User: The target is a PqqD family protein from Rhodothermales, and the binder is a nanobody. Where do they meet?

Target: MPTTLPPDTPLRRSDRAMHADVNGTAVMLDVEGGQYYGLNEVGTHIWGLLDAPATPAEIAADLPRHFAVEPAEAEAATWAFLADLLDRGMIEPA

Starting nanobody: QVQLQESGGGLVQAGGSLRLSCAASGSTIEDLTIGWYRQAPGKQREFVAISSKRYIISAGSVKGRFTISRDNAKNTVYLQMNSLEPEDTAVYYCNVYKDENAYWGQGTQVTVSA

Backbone model:
Amino acid sequence: MPTTLPPDTPLRRSDRAMHADVNGTAVMLDVEGGQYYGLNEVGTHIWGLLDAPATPAEIAADLPRHFAVEPAEAEAATWAFLADLLDRGMIEPA
Amino acid sequence: QVQLQESGGGLVQAGGSLRLSCAASGSTIEDLTIGWYRQAPGKQREFVAISSKRYIISAGSVKGRFTISRDNAKNTVYLQMNSLEPEDTAVYYCNVYKDENAYWGQGTQVTVSA
Repeated sequence: MPTTLPPDTPLRRSDRAMHADVNGTAVMLDVEGGQYYGLNEVGTHIWGLLDAPATPAEIAADLPRHFAVEPAEAEAATWAFLADLLDRGMIEPA
Repeated sequence: QVQLQESGGGLVQAGGSLRLSCAASGSTIEDLTIGWYRQAPGKQREFVAISSKRYIISAGSVKGRFTISRDNAKNTVYLQMNSLEPEDTAVYYCNVYKDENAYWGQGTQVTVSA
């Protein structure tokens, strides 16, 4: 059964995640799983915002300041990306 | 590739409940991230709930009143809406994320009367 998180839950990068910048694109490695994940430009930006714990709402509000994207589209992309990272264990509740 | 069709919307009195359904075809949804969004007249589309395989996050505005779920056997996503308020009136959209793409349904109208 999926775990329900409060909507204002701060998120942080997991200790099992490593990353490198390759030509402006973040590449993540799940140290325990041995898998590599390339991030697109928006995902790279979101990953950068998680240098310190942040809530999903804070992240979604930041995207329109840096990308030519409608606020609703930015929010949808943020939620999808964060849900994926949570599922993979690359980020966790702080 | 993925096609989504919402149903279950309608007119309901404040305090009532509805369950929205979103039938998916073209892909199984068991391991996919699924979500619900809504758009009220004159407003931008807003987040309601999202579920990965392991996590659920819901918007603060629904305050635990709405529950996203899936039935893998029916390849269907649900939104259980309880304690409905007039402010919940909107067109509700489901979506599914696959291969870096979001797939959206056409929406179903929910109208909550005082």

Advisor: The site centers on a target helix carrying E75, A76, W79, A80, A83, L86 and D87, beside a strand running from T3 to L5. The nanobody's CDR2 pairs with that strand and also meets the helix, as do CDR3 and the framework. Numbering is sequential along each chain, without an antibody scheme. All structures and outcomes here are computed, so experiments might show something different.

User: What does K53->R do in CDR2?

Advisor: It ranks about the same as the start and is not kept. Both residues hydrogen-bond to target D87 through their backbone, which probably makes the side chain secondary.

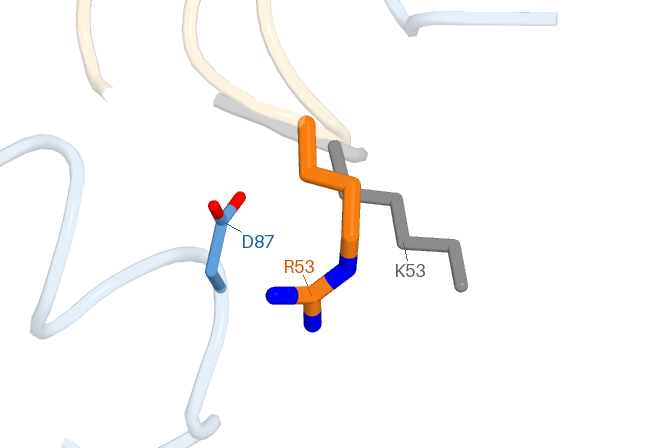
K53->R is shown with target D87, with the old side chain gray, the new one orange and the target blue. Each close-up shows one of several predicted models, with close polar atoms joined by dashes; the text counts only contacts that most of the models share.

User: And E100->Q in CDR3?

Advisor: This mutant ranks better and becomes the running best. The glutamate has no stable contact, whereas glutamine rests against target L39 and N40, hydrogen-bonding to the N40 side chain and the backbone of G38 and N40. An amide can donate hydrogen bonds as well as accept them, which likely suits this exposed backbone. Elsewhere, binder I57 gains contact with target P7, and binder I56 loses target T4.

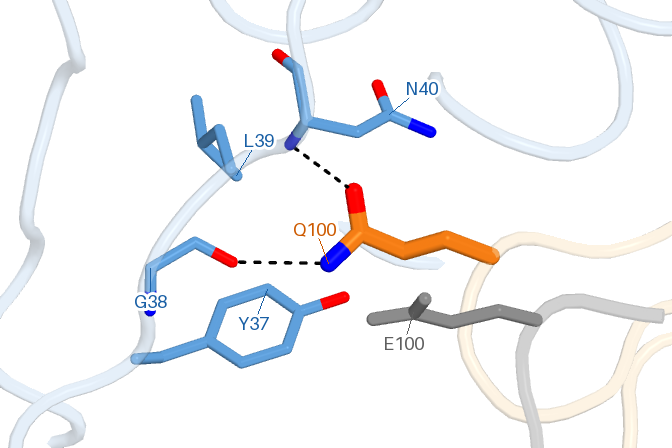
E100->Q is shown with target Y37, G38, L39 and N40.

User: How does Y97->V in CDR3 fare?

Advisor: It ranks worse. In the running best, the tyrosine spans target A80, F81 and D84, while valine reaches only A80. The smaller side chain seems to leave useful helix surface uncovered.

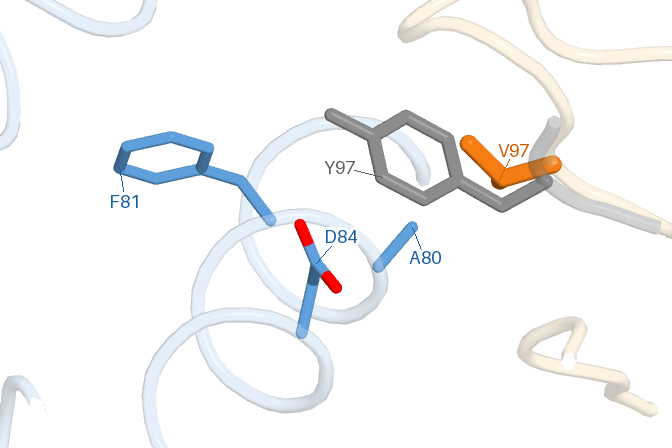
Y97->V is shown with target A80, F81 and D84.

User: What about Q100->Y?

Advisor: The substitution is computed to be unfavorable. Tyrosine gives up the hydrogen bonds to target G38 and N40 and merely grazes F81 and D84. Its ring apparently cannot reproduce the amide's fit.

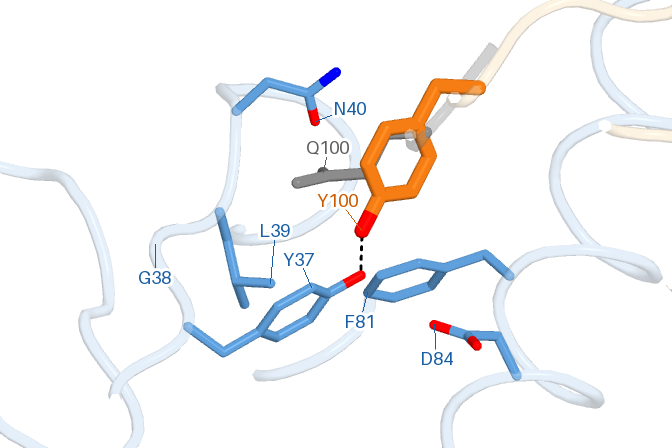
Q100->Y is shown with target Y37 through N40, F81 and D84.

User: Does S52->A in CDR2 matter?

Advisor: Yes, it ranks worse. Alanine keeps the contact with target A83 but lacks the hydroxyl that hydrogen-bonds to D87, and that lost bond is the likely cost.

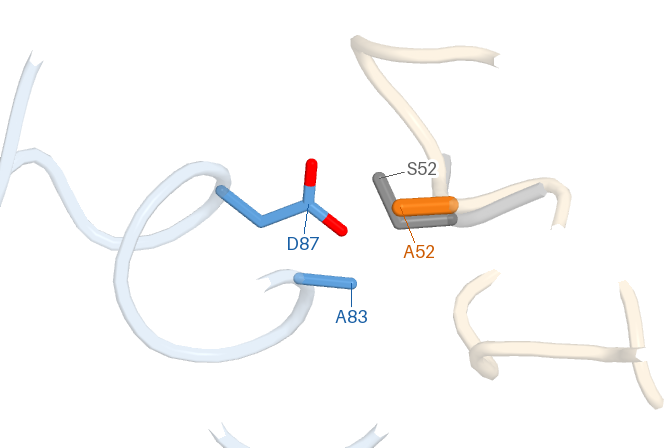
S52->A is shown with target A83 and D87.

User: What happens with Y97->R?

Advisor: This mutant ranks far worse. Like valine, arginine keeps target A80 and loses F81 and D84, forming no salt bridge with the aspartate. Binder Q100 also loses its hydrogen bonds to the target backbone and its packing against N40. That wider disturbance of CDR3 may explain the larger penalty.

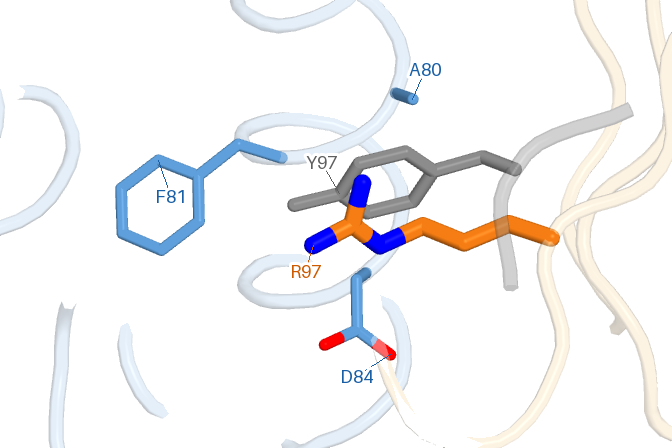
Y97->R is shown with target A80, F81 and D84.

User: How about T33->V + S58->Y, in CDR1 and CDR2?

Advisor: The pair is computed to be favorable and joins Q100 in the running best. Binder T33 only skims the helix, while the similarly sized but nonpolar valine settles against target A83 and D84. Binder S58 hardly reaches target L5 and P7, while tyrosine lies against T4. Binder S52 loses its contact with target A83. Closer packing plausibly explains the gain, but neither substitution can be credited alone.

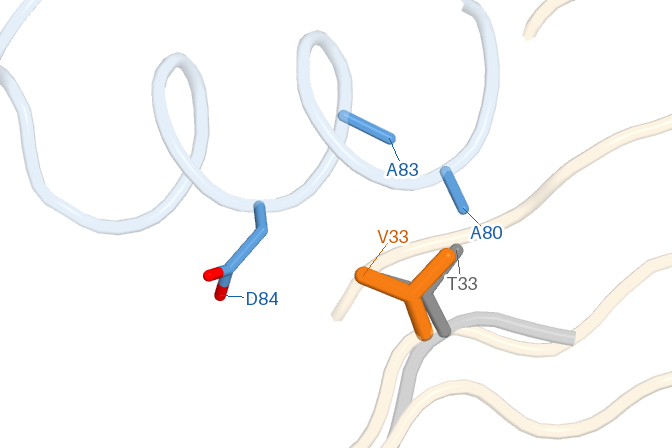
T33->V is shown with target A80, A83 and D84.

User: What does D31->N do in CDR1?

Advisor: The ranking is essentially unchanged, so D31 stays. Neither residue makes lasting contact with the target.

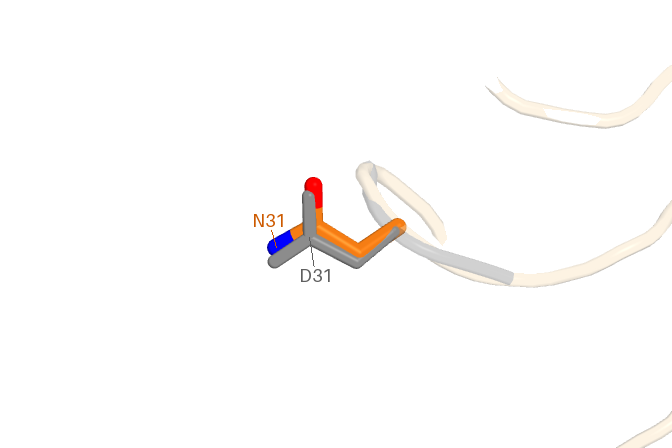
D31->N is shown, with no target residue near enough to draw.

User: And I29->T + D31->N, both in CDR1?

Advisor: Together they are computed to be about neutral and are not carried forward. Position 29 has no stable contact either way, and N31 only brushes target D87. Binder S52 shifts its packing from target D87 to A83.

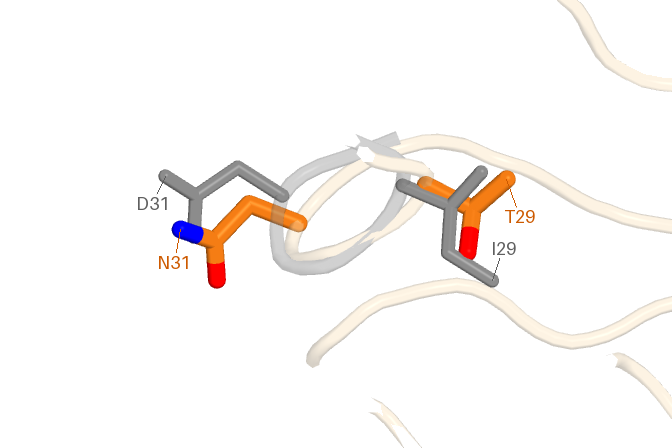
I29->T + D31->N is shown, with no target residue near enough to draw.

User: What comes of R54->Y + I57->L in CDR2?

Advisor: The mutant ranks far worse, and no reliable bound arrangement is predicted. In the running best, R54 forms a salt bridge with target E32, lies against D87, and hydrogen-bonds through its backbone to T3 and D87. Binder I57 sits against target P7 and W79. Losing the positive charge could matter, as could leucine's different branching, but the effects cannot be separated.

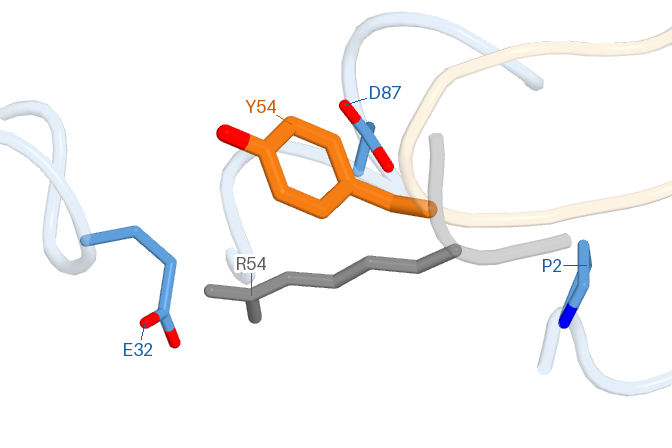
R54->Y, laid onto the earlier design's pose, is shown with target P2, E32 and D87.

User: How does K53->R do in the current running best?

Advisor: It again ranks about level, and K53 stays. Arginine keeps the backbone hydrogen bond to target D87 and now adds packing and a salt bridge there. The contacts do not explain why these bring no gain.

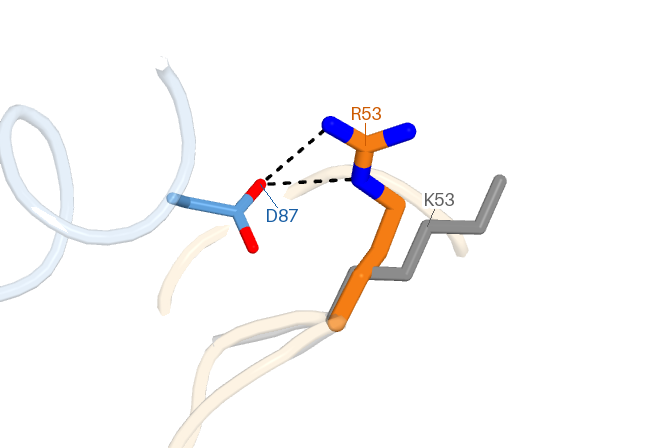
K53->R is shown with target D87.

User: What about S52->Y?

Advisor: It is computed to be strongly unfavorable, leaving the nanobody's placement uncertain. Serine fits closely against target D87 and hydrogen-bonds to it, and there is probably no room for a ring. Taken with the alanine mutant, this suggests the position needs both small size and a hydroxyl.

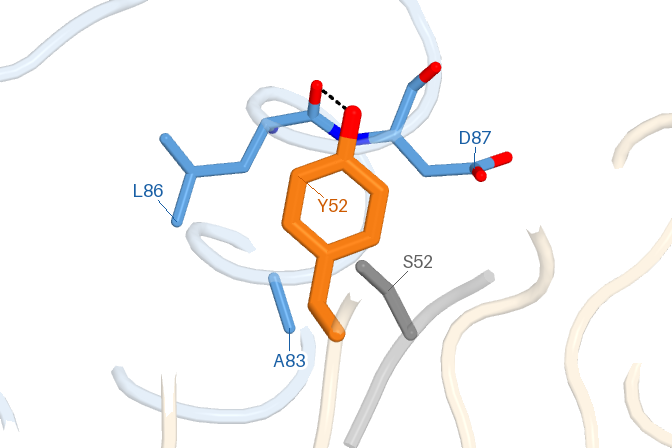
S52->Y is shown with target A83, L86 and D87.

User: And I50->M + Y55->R in CDR2?

Advisor: That combination ranks far worse. Methionine keeps isoleucine's contacts with target W79 and A83. Tyrosine covers target T3, L5 and L86, whereas arginine hydrogen-bonds to T3 and packs only against L86. Binder V33 gains target A80, but binder F47 loses its backbone hydrogen bond to target E75, and binder S52 and Y97 lose packing with target D87 and D84, respectively. Putting a charge beside the target's leucines is a plausible cause, though methionine may contribute.

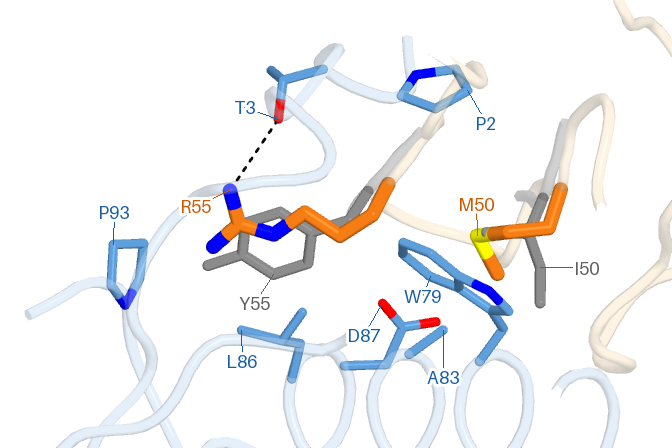
I50->M + Y55->R is shown with target residues including T3, W79, A83 and L86.

User: How does V33->W + R54->Y fare?

Advisor: It ranks far worse, with no dependable model of the complex. Tryptophan may be too large for valine's place against target A83 and D84, and tyrosine cannot replace the salt bridge to target E32. Both mutants containing R54->Y fare badly, which casts suspicion on it without isolating it.

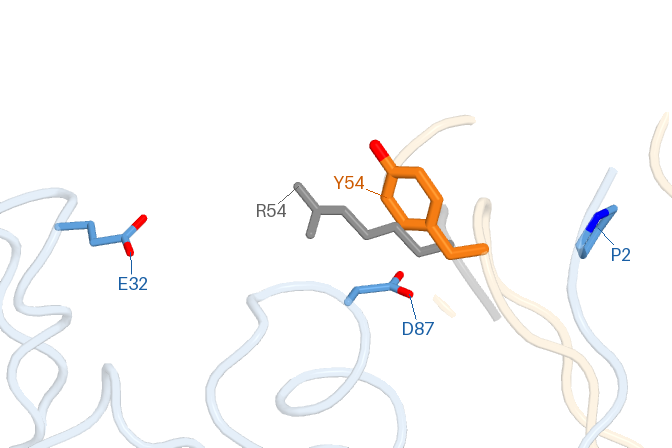
R54->Y is shown with target P2, E32 and D87.

User: What does Y55->D + I57->E do?

Advisor: The pair is computed to be highly unfavorable, and the nanobody cannot be placed with confidence. The original residues cover a largely nonpolar target surface made of T3, L5, P7, W79 and L86. Burying carboxylates there is likely costly, and the target's nearby acidic residues may repel them.

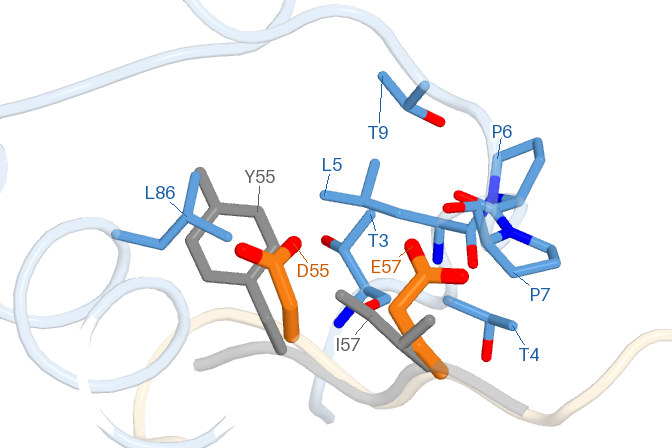
Y55->D + I57->E, laid onto the earlier design's pose, is shown with target residues including T3, L5, P7 and L86.

User: How about I50->L?

Advisor: It ranks about the same, so I50 stays. Leucine also contacts target W79 and A83, suggesting some tolerance in hydrophobic shape. Binder S52 loses packing with target D87, and binder Q100 with target Y37, at no evident cost.

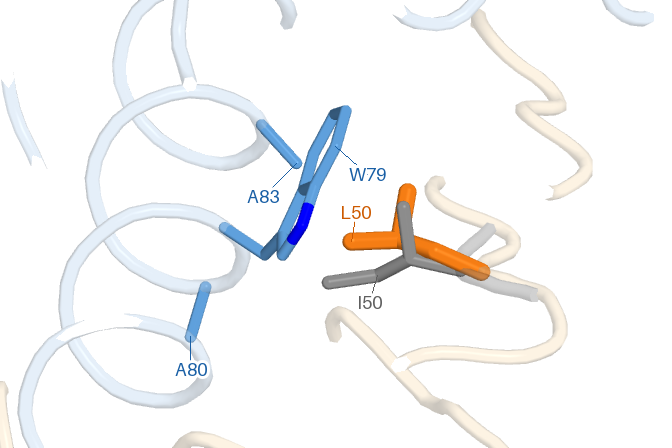
I50->L is shown with target W79, A80 and A83.

User: And I56->W + Q100->V, in CDR2 and CDR3?

Advisor: This mutant ranks worse. Tryptophan preserves the contact with target P2 and the backbone pairing with T3 and L5. Valine only grazes target N40, giving up glutamine's hydrogen bonds and packing along target Y37 through N40. Binder F47 also loses its hydrogen bond to target E75, and binder I50 and S52 lose packing with target A83 and D87, respectively. Losing glutamine is the likelier cause, given the other residues seen at 100, but tryptophan is never tested alone.

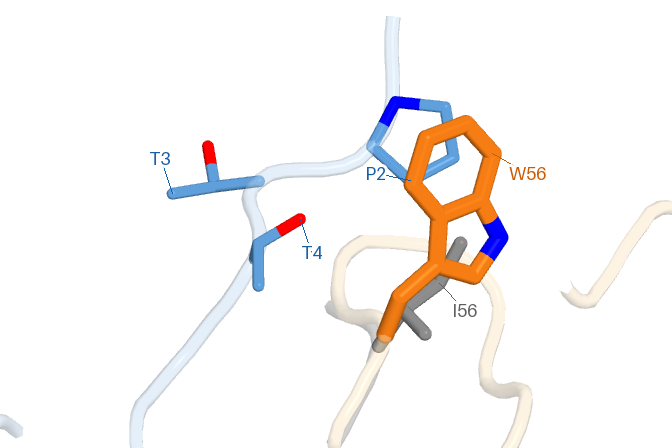
I56->W is shown with target P2, T3 and T4.

User: Which design is best overall?

Advisor: The one carrying T33->V + S58->Y + E100->Q. It ranks far better than the start, and its interface is predicted with confidence.

Final nanobody: QVQLQESGGGLVQAGGSLRLSCAASGSTIEDLVIGWYRQAPGKQREFVAISSKRYIIYAGSVKGRFTISRDNAKNTVYLQMNSLEPEDTAVYYCNVYKDQNAYWGQGTQVTVSA

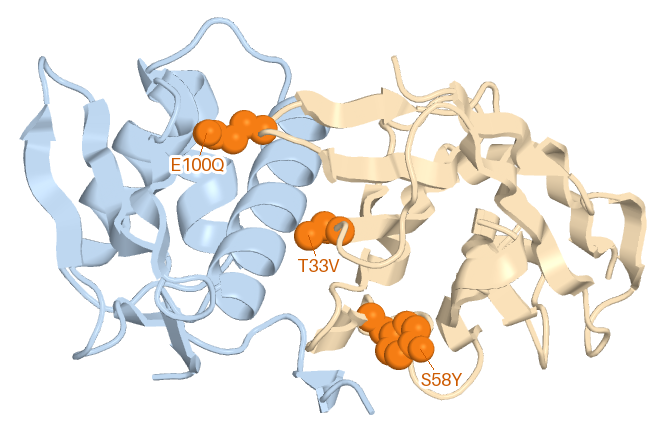
The final complex is shown with the target pale blue, the binder pale orange and the side chains that differ from the start as orange spheres.

User: What does this target want from a binder?

Advisor: The predictions favor nonpolar and aromatic cover for the target's helix and neighboring strand. On the binder, that means tyrosine at 97, isoleucine or leucine at 50, and probably Y55 and I57, with V33 and Y58 favored as a pair. Framework Y37, F47 and W104 also touch the helix but are never varied.

Polar contacts surround this packing. The favored binder has serine at 52 for target D87, glutamine at 100 for target G38 and N40, and probably arginine at 54 for target E32. The backbone of binder positions 54 and 56 pairs with the target strand.

The predictions argue against bulk or loss of the hydroxyl at 52, valine or arginine at 97, and replacing glutamine at 100. From paired substitutions only, they also caution against charges at 55 and 57 and tyrosine at 54. The substitutions tried at binder positions 29, 31 and 53 make little predicted difference.